Q: A phenylalanine sits on a helix of this target, among both nonpolar and charged side chains. What does a binder need to fit such a site? The target is a response regulator from Sphingobacteriaceae, possibly just one domain of it, and the design is a 73-residue minibinder.

Target sequence: MIDTNIEQQTICVIDDDKIQHFTIEKSIQMQGLTRNMICFENGEEAMTFFSTNTANASLLPDIIFLDINMPVVNGWQFLKQYELIKDQIKKEIKIYVVSSSINDSEIDQANSNIHVSGFLSKPLKPEKLREICTL

Starting binder: SPPDVDKLNGNQLVRLGKTIYDIAKRYGTIPKEDWNALERVAKRLKIEIKKTKSKKDLKSFKYHLKLFLEVLQ

Co-folded model of the target and the binder:
């Protein structure tokens, strides 16, 4: 039997909105996507986790859903700090910026960041989540 | 882990209710008539938040959210 737990993808949600955490968790569960999930309520907690674990790729997520508007360390500040440690991380991590508003400035800023794989609007539709998780 | 319903504000409660409704509607996990009742309470609560708070409707809404969260776990 293949040990799928070693190859199972981990999704990270960085968002101060616990309802967003719940929504993504249930969408994964109800669609049978079988993913590990870790959640942070702000960018500071998330950055501490990544900074502490740069050498342990198996502990780091494969996909990040990053909210822009968070207290303490917002999504843009998170991306700036992430850039400083990215070269130490021994895996590809896809980062999707998530926003509840449609703002051309935010879209342009996300599209210009080399670490950002895409920009998504809230609420994150189950079909889009499945598409991202099965790439 | 499910949200703590007792720590959510009114806007968060309405969004949670809508999320639960959308999940149940898409996957058919709760009878339609029960969701119609929850939707009616959520609409009334949204109106009450706009004008003034109704503590009775809020308490009833929280109770139903807790019941439906148990079903989804």
């Amino acid at each position: 039997m293949i040990d799928t737990n070693i190859e199972q993808q981990t999704i990270c949600v960085i968002d101060d909105d616990k309802i967003q955490h719940f929504t993504i968790e249930k969408s994964i569960q109800m669609q049978g996507l079988t993913r590990n999930m870790i959640c942070f309520e702000n960018g500071e907690e998330a950055m501490t986790f990544f900074s502490t674990n740069t050498a342990n790729a198996s502990l780091l997520p494969d996909i990040i859903f990053l909210d822009i508007n968070m207290p303490v360390v917002n999504g843009w500040q998170f991306l700036k700090q992430y850039e400083l440690i990215k070269d130490q991380i021994k895996k590809e991590i896809k980062i999707y910026v998530v926003s509840s508003s449609i703002n051309d400035s935010e879209i342009d800023q996300a599209n210009s960041n080399i670490h950002v794989s895409g920009f998504l609007s809230k609420p994150l539709k189950p079909e889009k989540l499945r598409e991202i998780c099965t790439l | 882990s499910p949200p703590d319903v007792d720590k959510l504000n009114g806007n968060q409660l309405v969004r949670l209710g809508k999320t639960i409704y959308d999940i149940a509607k898409r996957y058919g996990t709760i009878p339609k008539e029960d969701w119609n009742a929850l939707e009616r309470v959520a609409k009334r609560l949204k109106i009450e938040i706009k004008k003034t708070k109704s503590k009775k409707d809020l308490k009833s809404f929280k109770y139903h959210l807790k019941l439906f969260l148990e079903v989804l776990q």

A: Every structure and every effect on binding here is a computed prediction, with nothing measured. The starting binder has no reliable placement on the target. It is the first baseline, meaning the best design so far, on which each mutant is built and against which it is judged.

Q: W35R replaces Trp35 in the binder's second helix, which has no contacts to go on. Does this mutant hold onto the target as well as before?

A: Yes, about as well by prediction. It still has no dependable position, so the swap from aromatic to charged teaches little, and Trp35 stays.

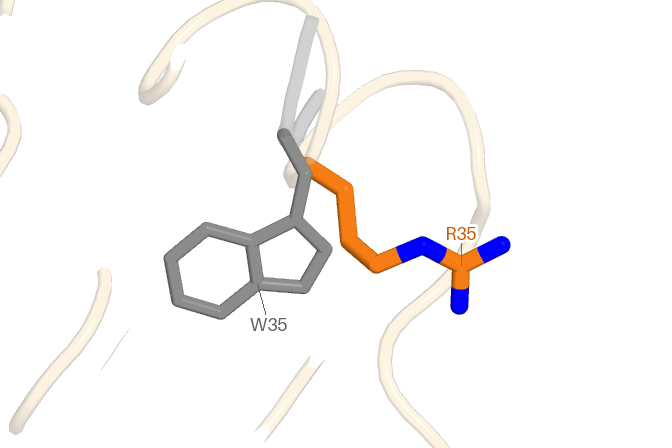
W35R with the old binder laid onto the new pose, the old side chain gray and the new orange; target residues, blue in close-ups, are too distant to appear. These views use one predicted model apiece and draw its polar contacts as dashes; the text follows the consensus of the predictions, so the two can differ.

Q: T19V changes Thr19 in the binder's first helix, also without assignable contacts. Does it make the binder weaker?

A: No, it is predicted to be stronger, and becomes the baseline. The binder now takes a definite position, with Val19 against the target's Phe22 and Thr23. Valine keeps threonine's branched shape but trades the hydroxyl for a methyl, which probably suits burial beside an aromatic ring.

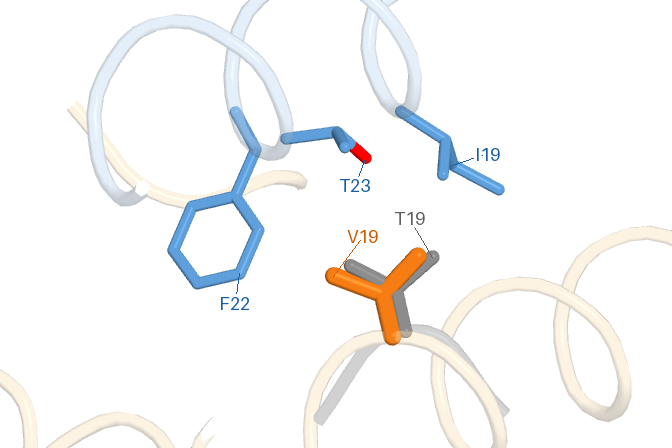
T19V with target residues Ile19, Phe22 and Thr23.

Q: Asn9, in a binder loop, has no consistent contact with the target. If I introduce N9D, does binding go down?

A: No, predicted binding holds steady. Asp9 finds no partner either, and although binder Leu16 picks up target Ile19, the baseline is unchanged.

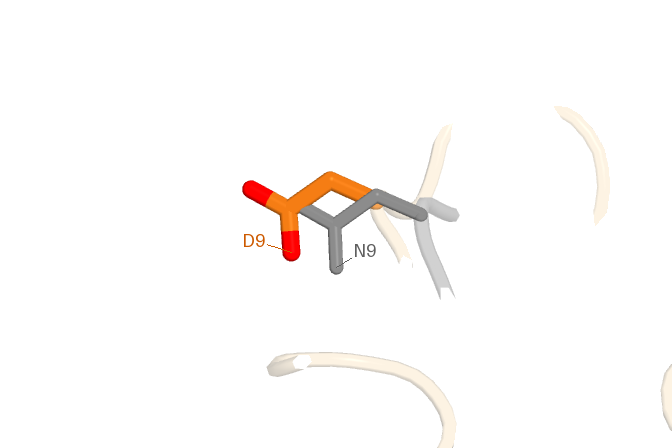
N9D, with no target residue near enough to draw.

Q: Take L16F, V19K and I20V together in the binder's first helix. Leu16 touches target Phe22, Val19 touches target Phe22 and Thr23, and Ile20 has no regular partner. I claim this mutant beats the baseline. Agree or disagree?

A: Disagree; it is predicted to bind far worse, and can no longer be placed reliably. Lysine may bring a charge into a nonpolar contact, and phenylalanine may crowd it, but the three mutations cannot be separated.

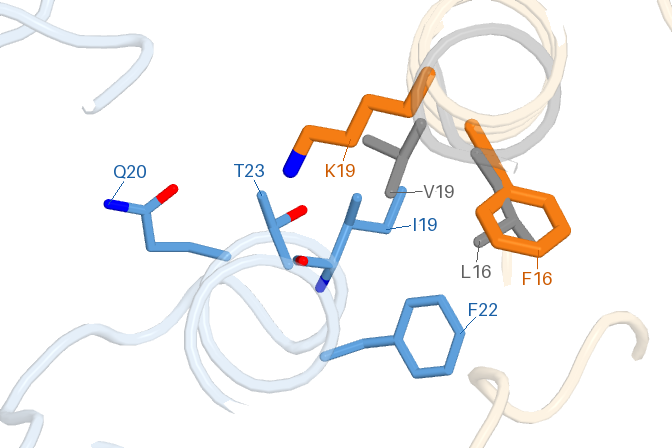
V19K and L16F laid onto the earlier pose, with target Ile19, Gln20, Phe22 and Thr23.

Q: Lys56, in the binder's third helix, makes no lasting target contact. Is the K56S version a better binder than the baseline?

A: No, the predictions put them on par. Serine doesn't engage the target either, so this charge seems unimportant to the interface. Lys56 stays.

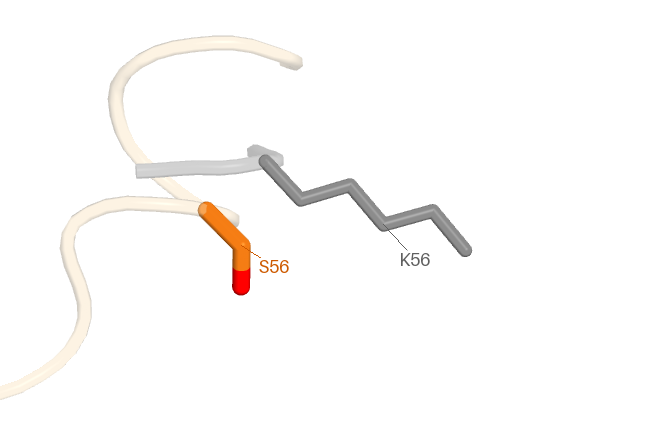
K56S, with no target residue in drawing range.

Q: E33D, A37S and A42V alter three residues of the binder's second helix, none in regular contact with the target. Does this mutant hold on as well as before?

A: Yes, and even better in the prediction, so all three are carried forward. None of the new side chains settles against the target, and the contacts don't explain the gain or show which mutation matters.

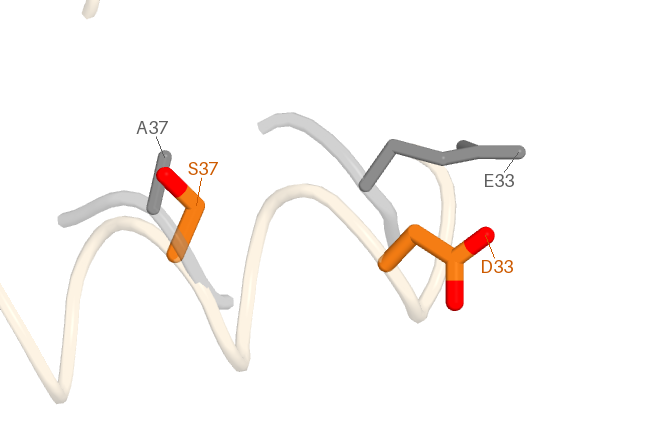
E33D and A37S, with the old binder laid onto the new pose and no target residue close enough to show.

Q: Now P3D, Y27M and Q73R. The binder's loop residue Pro3 rests on target Ile19 and Phe22, its first-helix Tyr27 on target Met30 and Gln31, and its terminal Gln73 grazes target Lys26. Do these make it a weaker binder?

A: Yes, weaker as modelled. Asp3 and Arg73 have no stable partners, and Met27 keeps only target Met30. The binder shifts: its Ile20 meets target Phe22 and its Asp34 forms a salt bridge with target Lys26, while its Ser1, Thr29 and Leu69 lose contacts. Giving up proline's nonpolar packing may contribute, though no mutation is isolated.

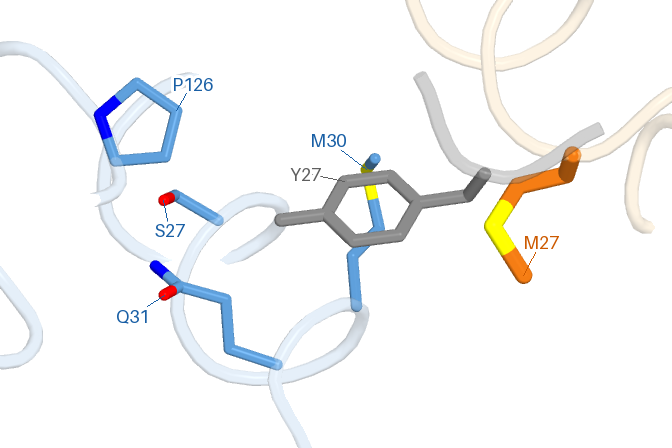
Y27M with target Ser27, Met30, Gln31 and Pro126.

Q: In the binder's opening loop, Ser1 makes a backbone hydrogen bond to target Glu25, and Pro2 lies against target Phe22. Its first-helix Arg26 leans on target Pro126 and forms a salt bridge with target Glu127. If I introduce S1T, P2E and R26Q, does binding go down?

A: Yes, predicted binding drops sharply, and no trustworthy pose remains. Glutamine cannot keep the salt bridge, and glutamate is a poor substitute for proline against a ring, so two anchors may fail together.

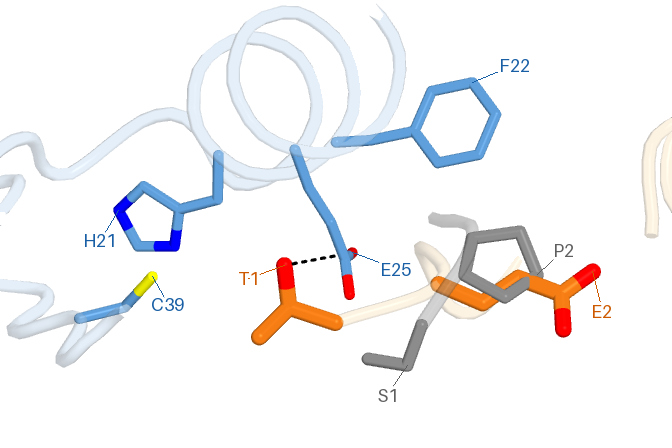
S1T and P2E with target His21, Phe22, Glu25 and Cys39.

Q: Ile23, in the binder's first helix, nestles against target Lys26 and Met30. My claim is that I23L improves on the baseline. Do you agree?

A: I disagree; its computed binding is worse. Leu23 touches the same two residues, so the contacts alone give no reason. Perhaps isoleucine's branch near the backbone fits these long side chains more closely.

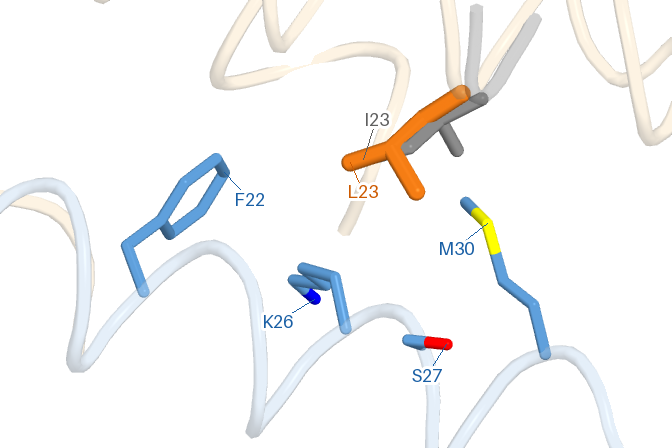
I23L with target Phe22, Lys26, Ser27 and Met30.

Q: R15E, R26G and Y27N all fall in the binder's first helix. Arg15 pairs with target Asp17 and touches target Ile19, Arg26 holds target Pro126 and Glu127, and Tyr27 covers target Met30 and Gln31. Is this version better than the baseline?

A: No, it is predicted to be a far poorer binder, with no definite placement. Glutamate would face a like charge, glycine removes a salt bridge and tends to loosen helices, and asparagine offers little packing surface. Any of these could contribute.

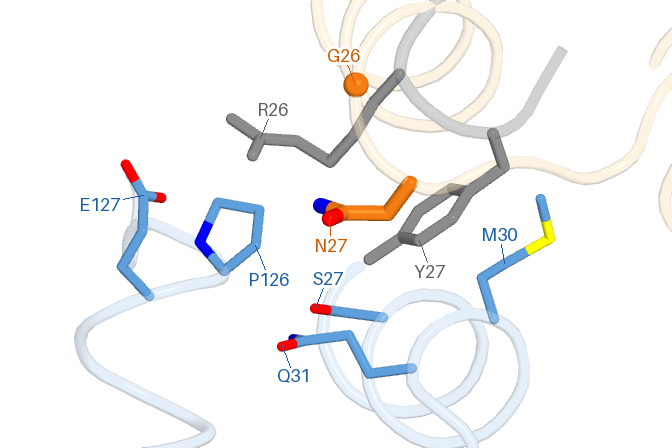
Y27N and R26G with target Ser27, Met30, Gln31, Pro126 and Glu127.

Q: P2R alone replaces the binder loop's Pro2, which sits against target Phe22. Does the mutant still hold on as well?

A: No, it is expected to hold on less well. Arg2 only brushes that phenylalanine, suggesting that proline's compact, rigid ring covers it better than a flexible, charged chain does.

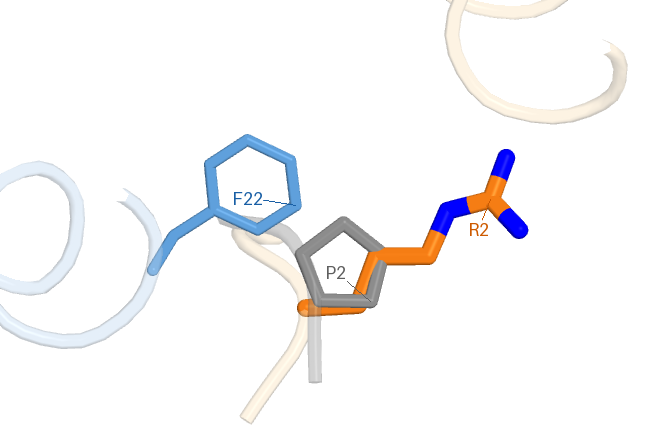
P2R beside target Phe22.

Q: Next come V19E, I23A and L72F. Binder Val19 contacts target Phe22 and Thr23, binder Ile23 contacts target Lys26 and Met30, and Leu72, in the binder's third helix, has a backbone hydrogen bond to target Lys26. Do these weaken binding?

A: Yes, predicted binding is weaker. Glu19 retains only target Thr23, while Ala23 and Phe72 have no steady partners. Binder Ile20 gains target Phe22 and binder Asp34 pairs with target Lys26, but the binder's Tyr27, Thr29 and Leu69 lose target Gln31, Met30 and Phe22, respectively. Reduced nonpolar packing along the first helix is a plausible cause, though the mutations' shares are unknown.

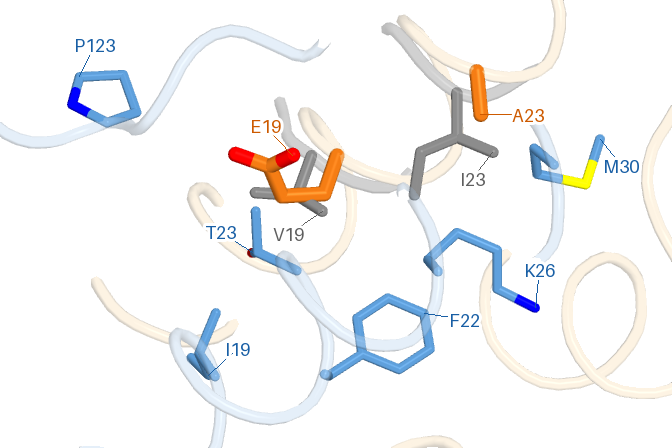
V19E and I23A with target Ile19, Phe22, Thr23, Lys26, Met30 and Pro123.

Q: Binder Arg26 lies on target Pro126 and pairs with target Glu127. If I introduce R26K, does binding go down?

A: Yes, it drops in the prediction. Lysine keeps both the packing and the salt bridge, so no lost contact explains it. Arginine's broad, flat tip may fit these partners better, and positive charge alone seems insufficient.

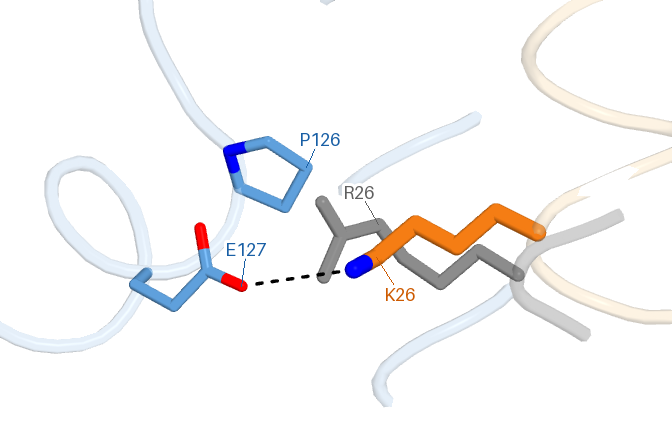
R26K with target Pro126 and Glu127.

Q: Leu69, in the binder's third helix, rests against target Phe22. Suppose I claim that L69E binds better than the baseline. Agree or disagree?

A: Agree, it is predicted to bind far better, and becomes the baseline. Glu69 itself has no stable target contact. Instead, the binder's Ile20, Pro31 and Asp34 gain packing against target Phe22, Met30 and Lys26, respectively. Its Tyr27 leaves target Gln31, its Thr29 leaves target Met30, and its Leu72 loses the hydrogen bond to target Lys26.

Glutamate may prefer solvent and let the first two helices seat differently. That is only an inference, since the Ile20 contact also appears in mutants that fare worse.

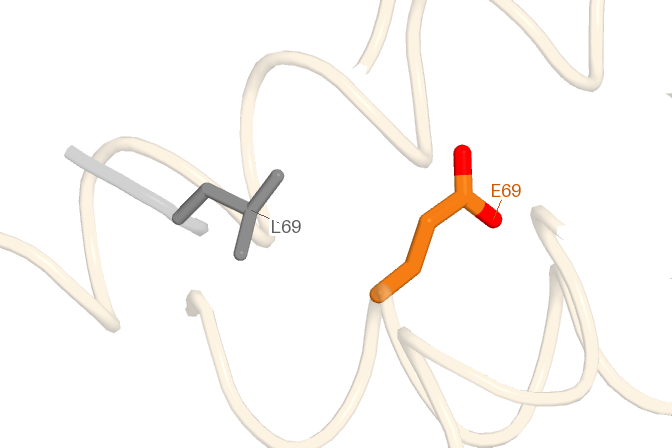
L69E, with the old binder laid onto the new pose and no target residue near enough to appear.

Q: Phe61, also in the binder's third helix, has no regular target partner. Is the F61R version better than the baseline?

A: No, they are computed to be on par. Arg61 stays off the interface, and binder Leu16 gains target Ile19 without evident benefit. Phe61 is kept.

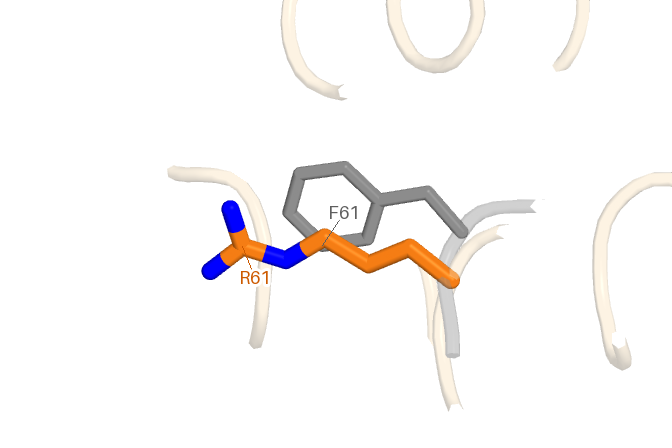
F61R, with no target residue close enough to draw.

Q: Binder Lys56 still makes no consistent target contact. With K56S on the present baseline, does the binder hold on as well as before?

A: Yes, just as well by prediction. Ser56 again finds no partner, so the mutation looks neutral in both backgrounds and is not adopted.

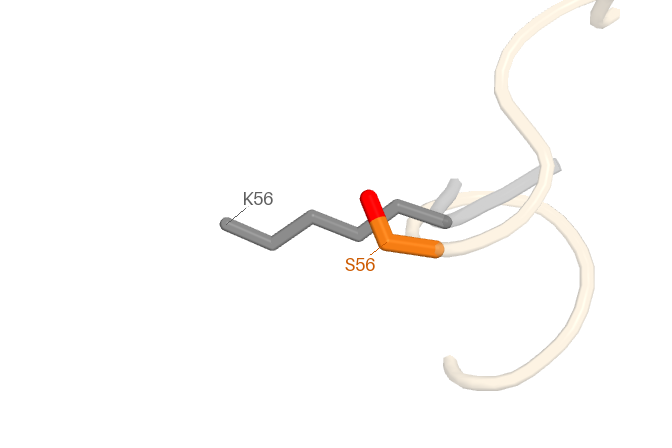
K56S on this baseline, with no target residue in range.

Q: Gln12, in the binder's first helix, touches target Ile19. Does Q12K make the binder weaker?

A: No, modelled binding is about the same, and Gln12 stays. Lys12 touches the same isoleucine, probably because either side chain can offer the carbon portion of its stem.

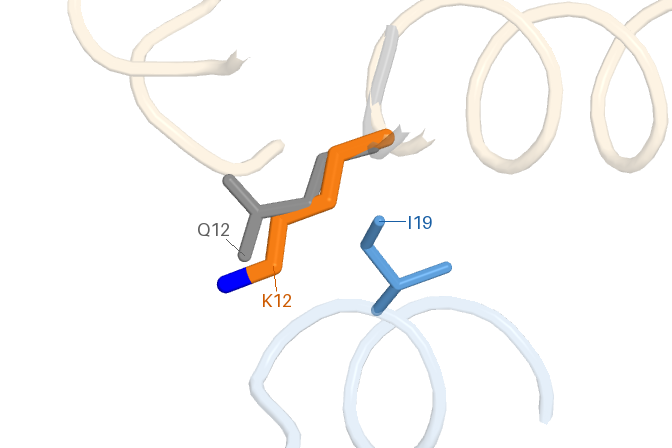
Q12K beside target Ile19.

Q: Binder Val19 sits against target Phe22 and Thr23. So if I introduce V19L, does binding go down?

A: Yes, predicted binding falls steeply. Leu19 reaches both residues, but neighbouring binder Ile20 loses target Phe22. The larger side chain may prop the helix away, which suggests this position needs compactness as well as nonpolar character.

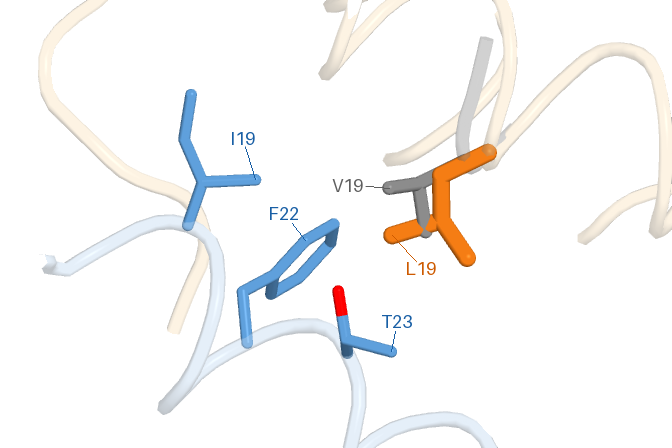
V19L with target Ile19, Phe22 and Thr23.

Q: Asp34, in the binder's second helix, lies against target Lys26 and forms a salt bridge with it. I claim D34E beats the baseline. Agree or disagree?

A: Disagree; it is predicted to bind worse. Glu34 keeps both interactions and adds target Phe22, so the contacts don't account for the decline. Its extra length may bring a charge uncomfortably near the ring.

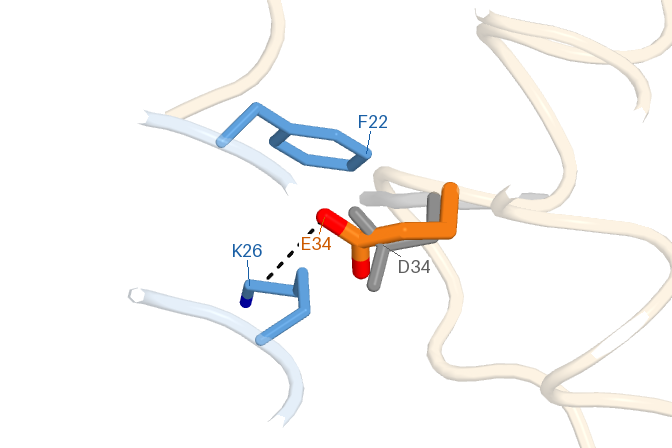
D34E with target Phe22 and Lys26.

Q: Which design is best overall?

A: The one carrying T19V, E33D, A37S, A42V and L69E. It is predicted to bind far better than the start, with a confidently modelled interface.

Final binder: SPPDVDKLNGNQLVRLGKVIYDIAKRYGTIPKDDWNSLERVVKRLKIEIKKTKSKKDLKSFKYHLKLFEEVLQ

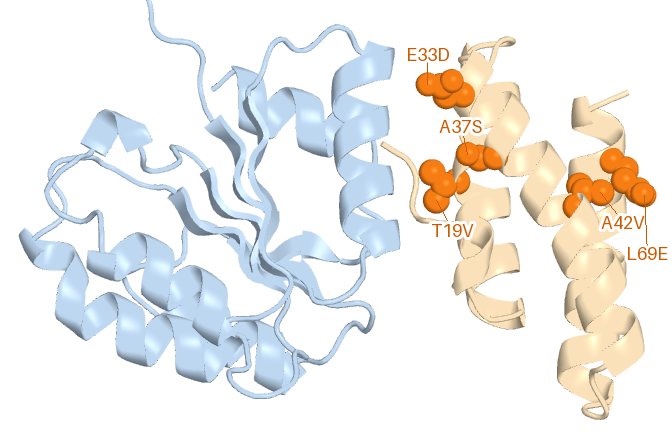
The whole final complex, with the target pale blue, the binder pale orange and side chains that differ from the start as orange spheres.

Q: What does this target want from a binder?

A: The predictions favor closely fitted nonpolar cover for target Phe22, supplied by the binder's Pro2, Pro3, Leu16, Val19 and Ile20. Binder position 19 does best small and nonpolar, with valine ahead of both threonine and leucine. Further along, the binder's Ile23, Tyr27 and Pro31 gather around target Met30.

Around that patch, they favor three salt bridges: binder Arg15 to target Asp17, binder Arg26 to target Glu127, and binder Asp34 to target Lys26. Binder Ser1 adds a backbone hydrogen bond to target Glu25. Residues without direct contacts matter too, since the binder's Glu69 outperforms leucine and the three second-helix mutations help as a group. Binder positions 9, 12, 56 and 61 tolerate the changes tried.

The predictions argue against putting charges at binder positions 2 and 19, though the evidence at 19 comes from combined mutations. They also argue against treating similar side chains as interchangeable: V19L, I23L, R26K and D34E each keep their target partners, yet each lowers predicted binding.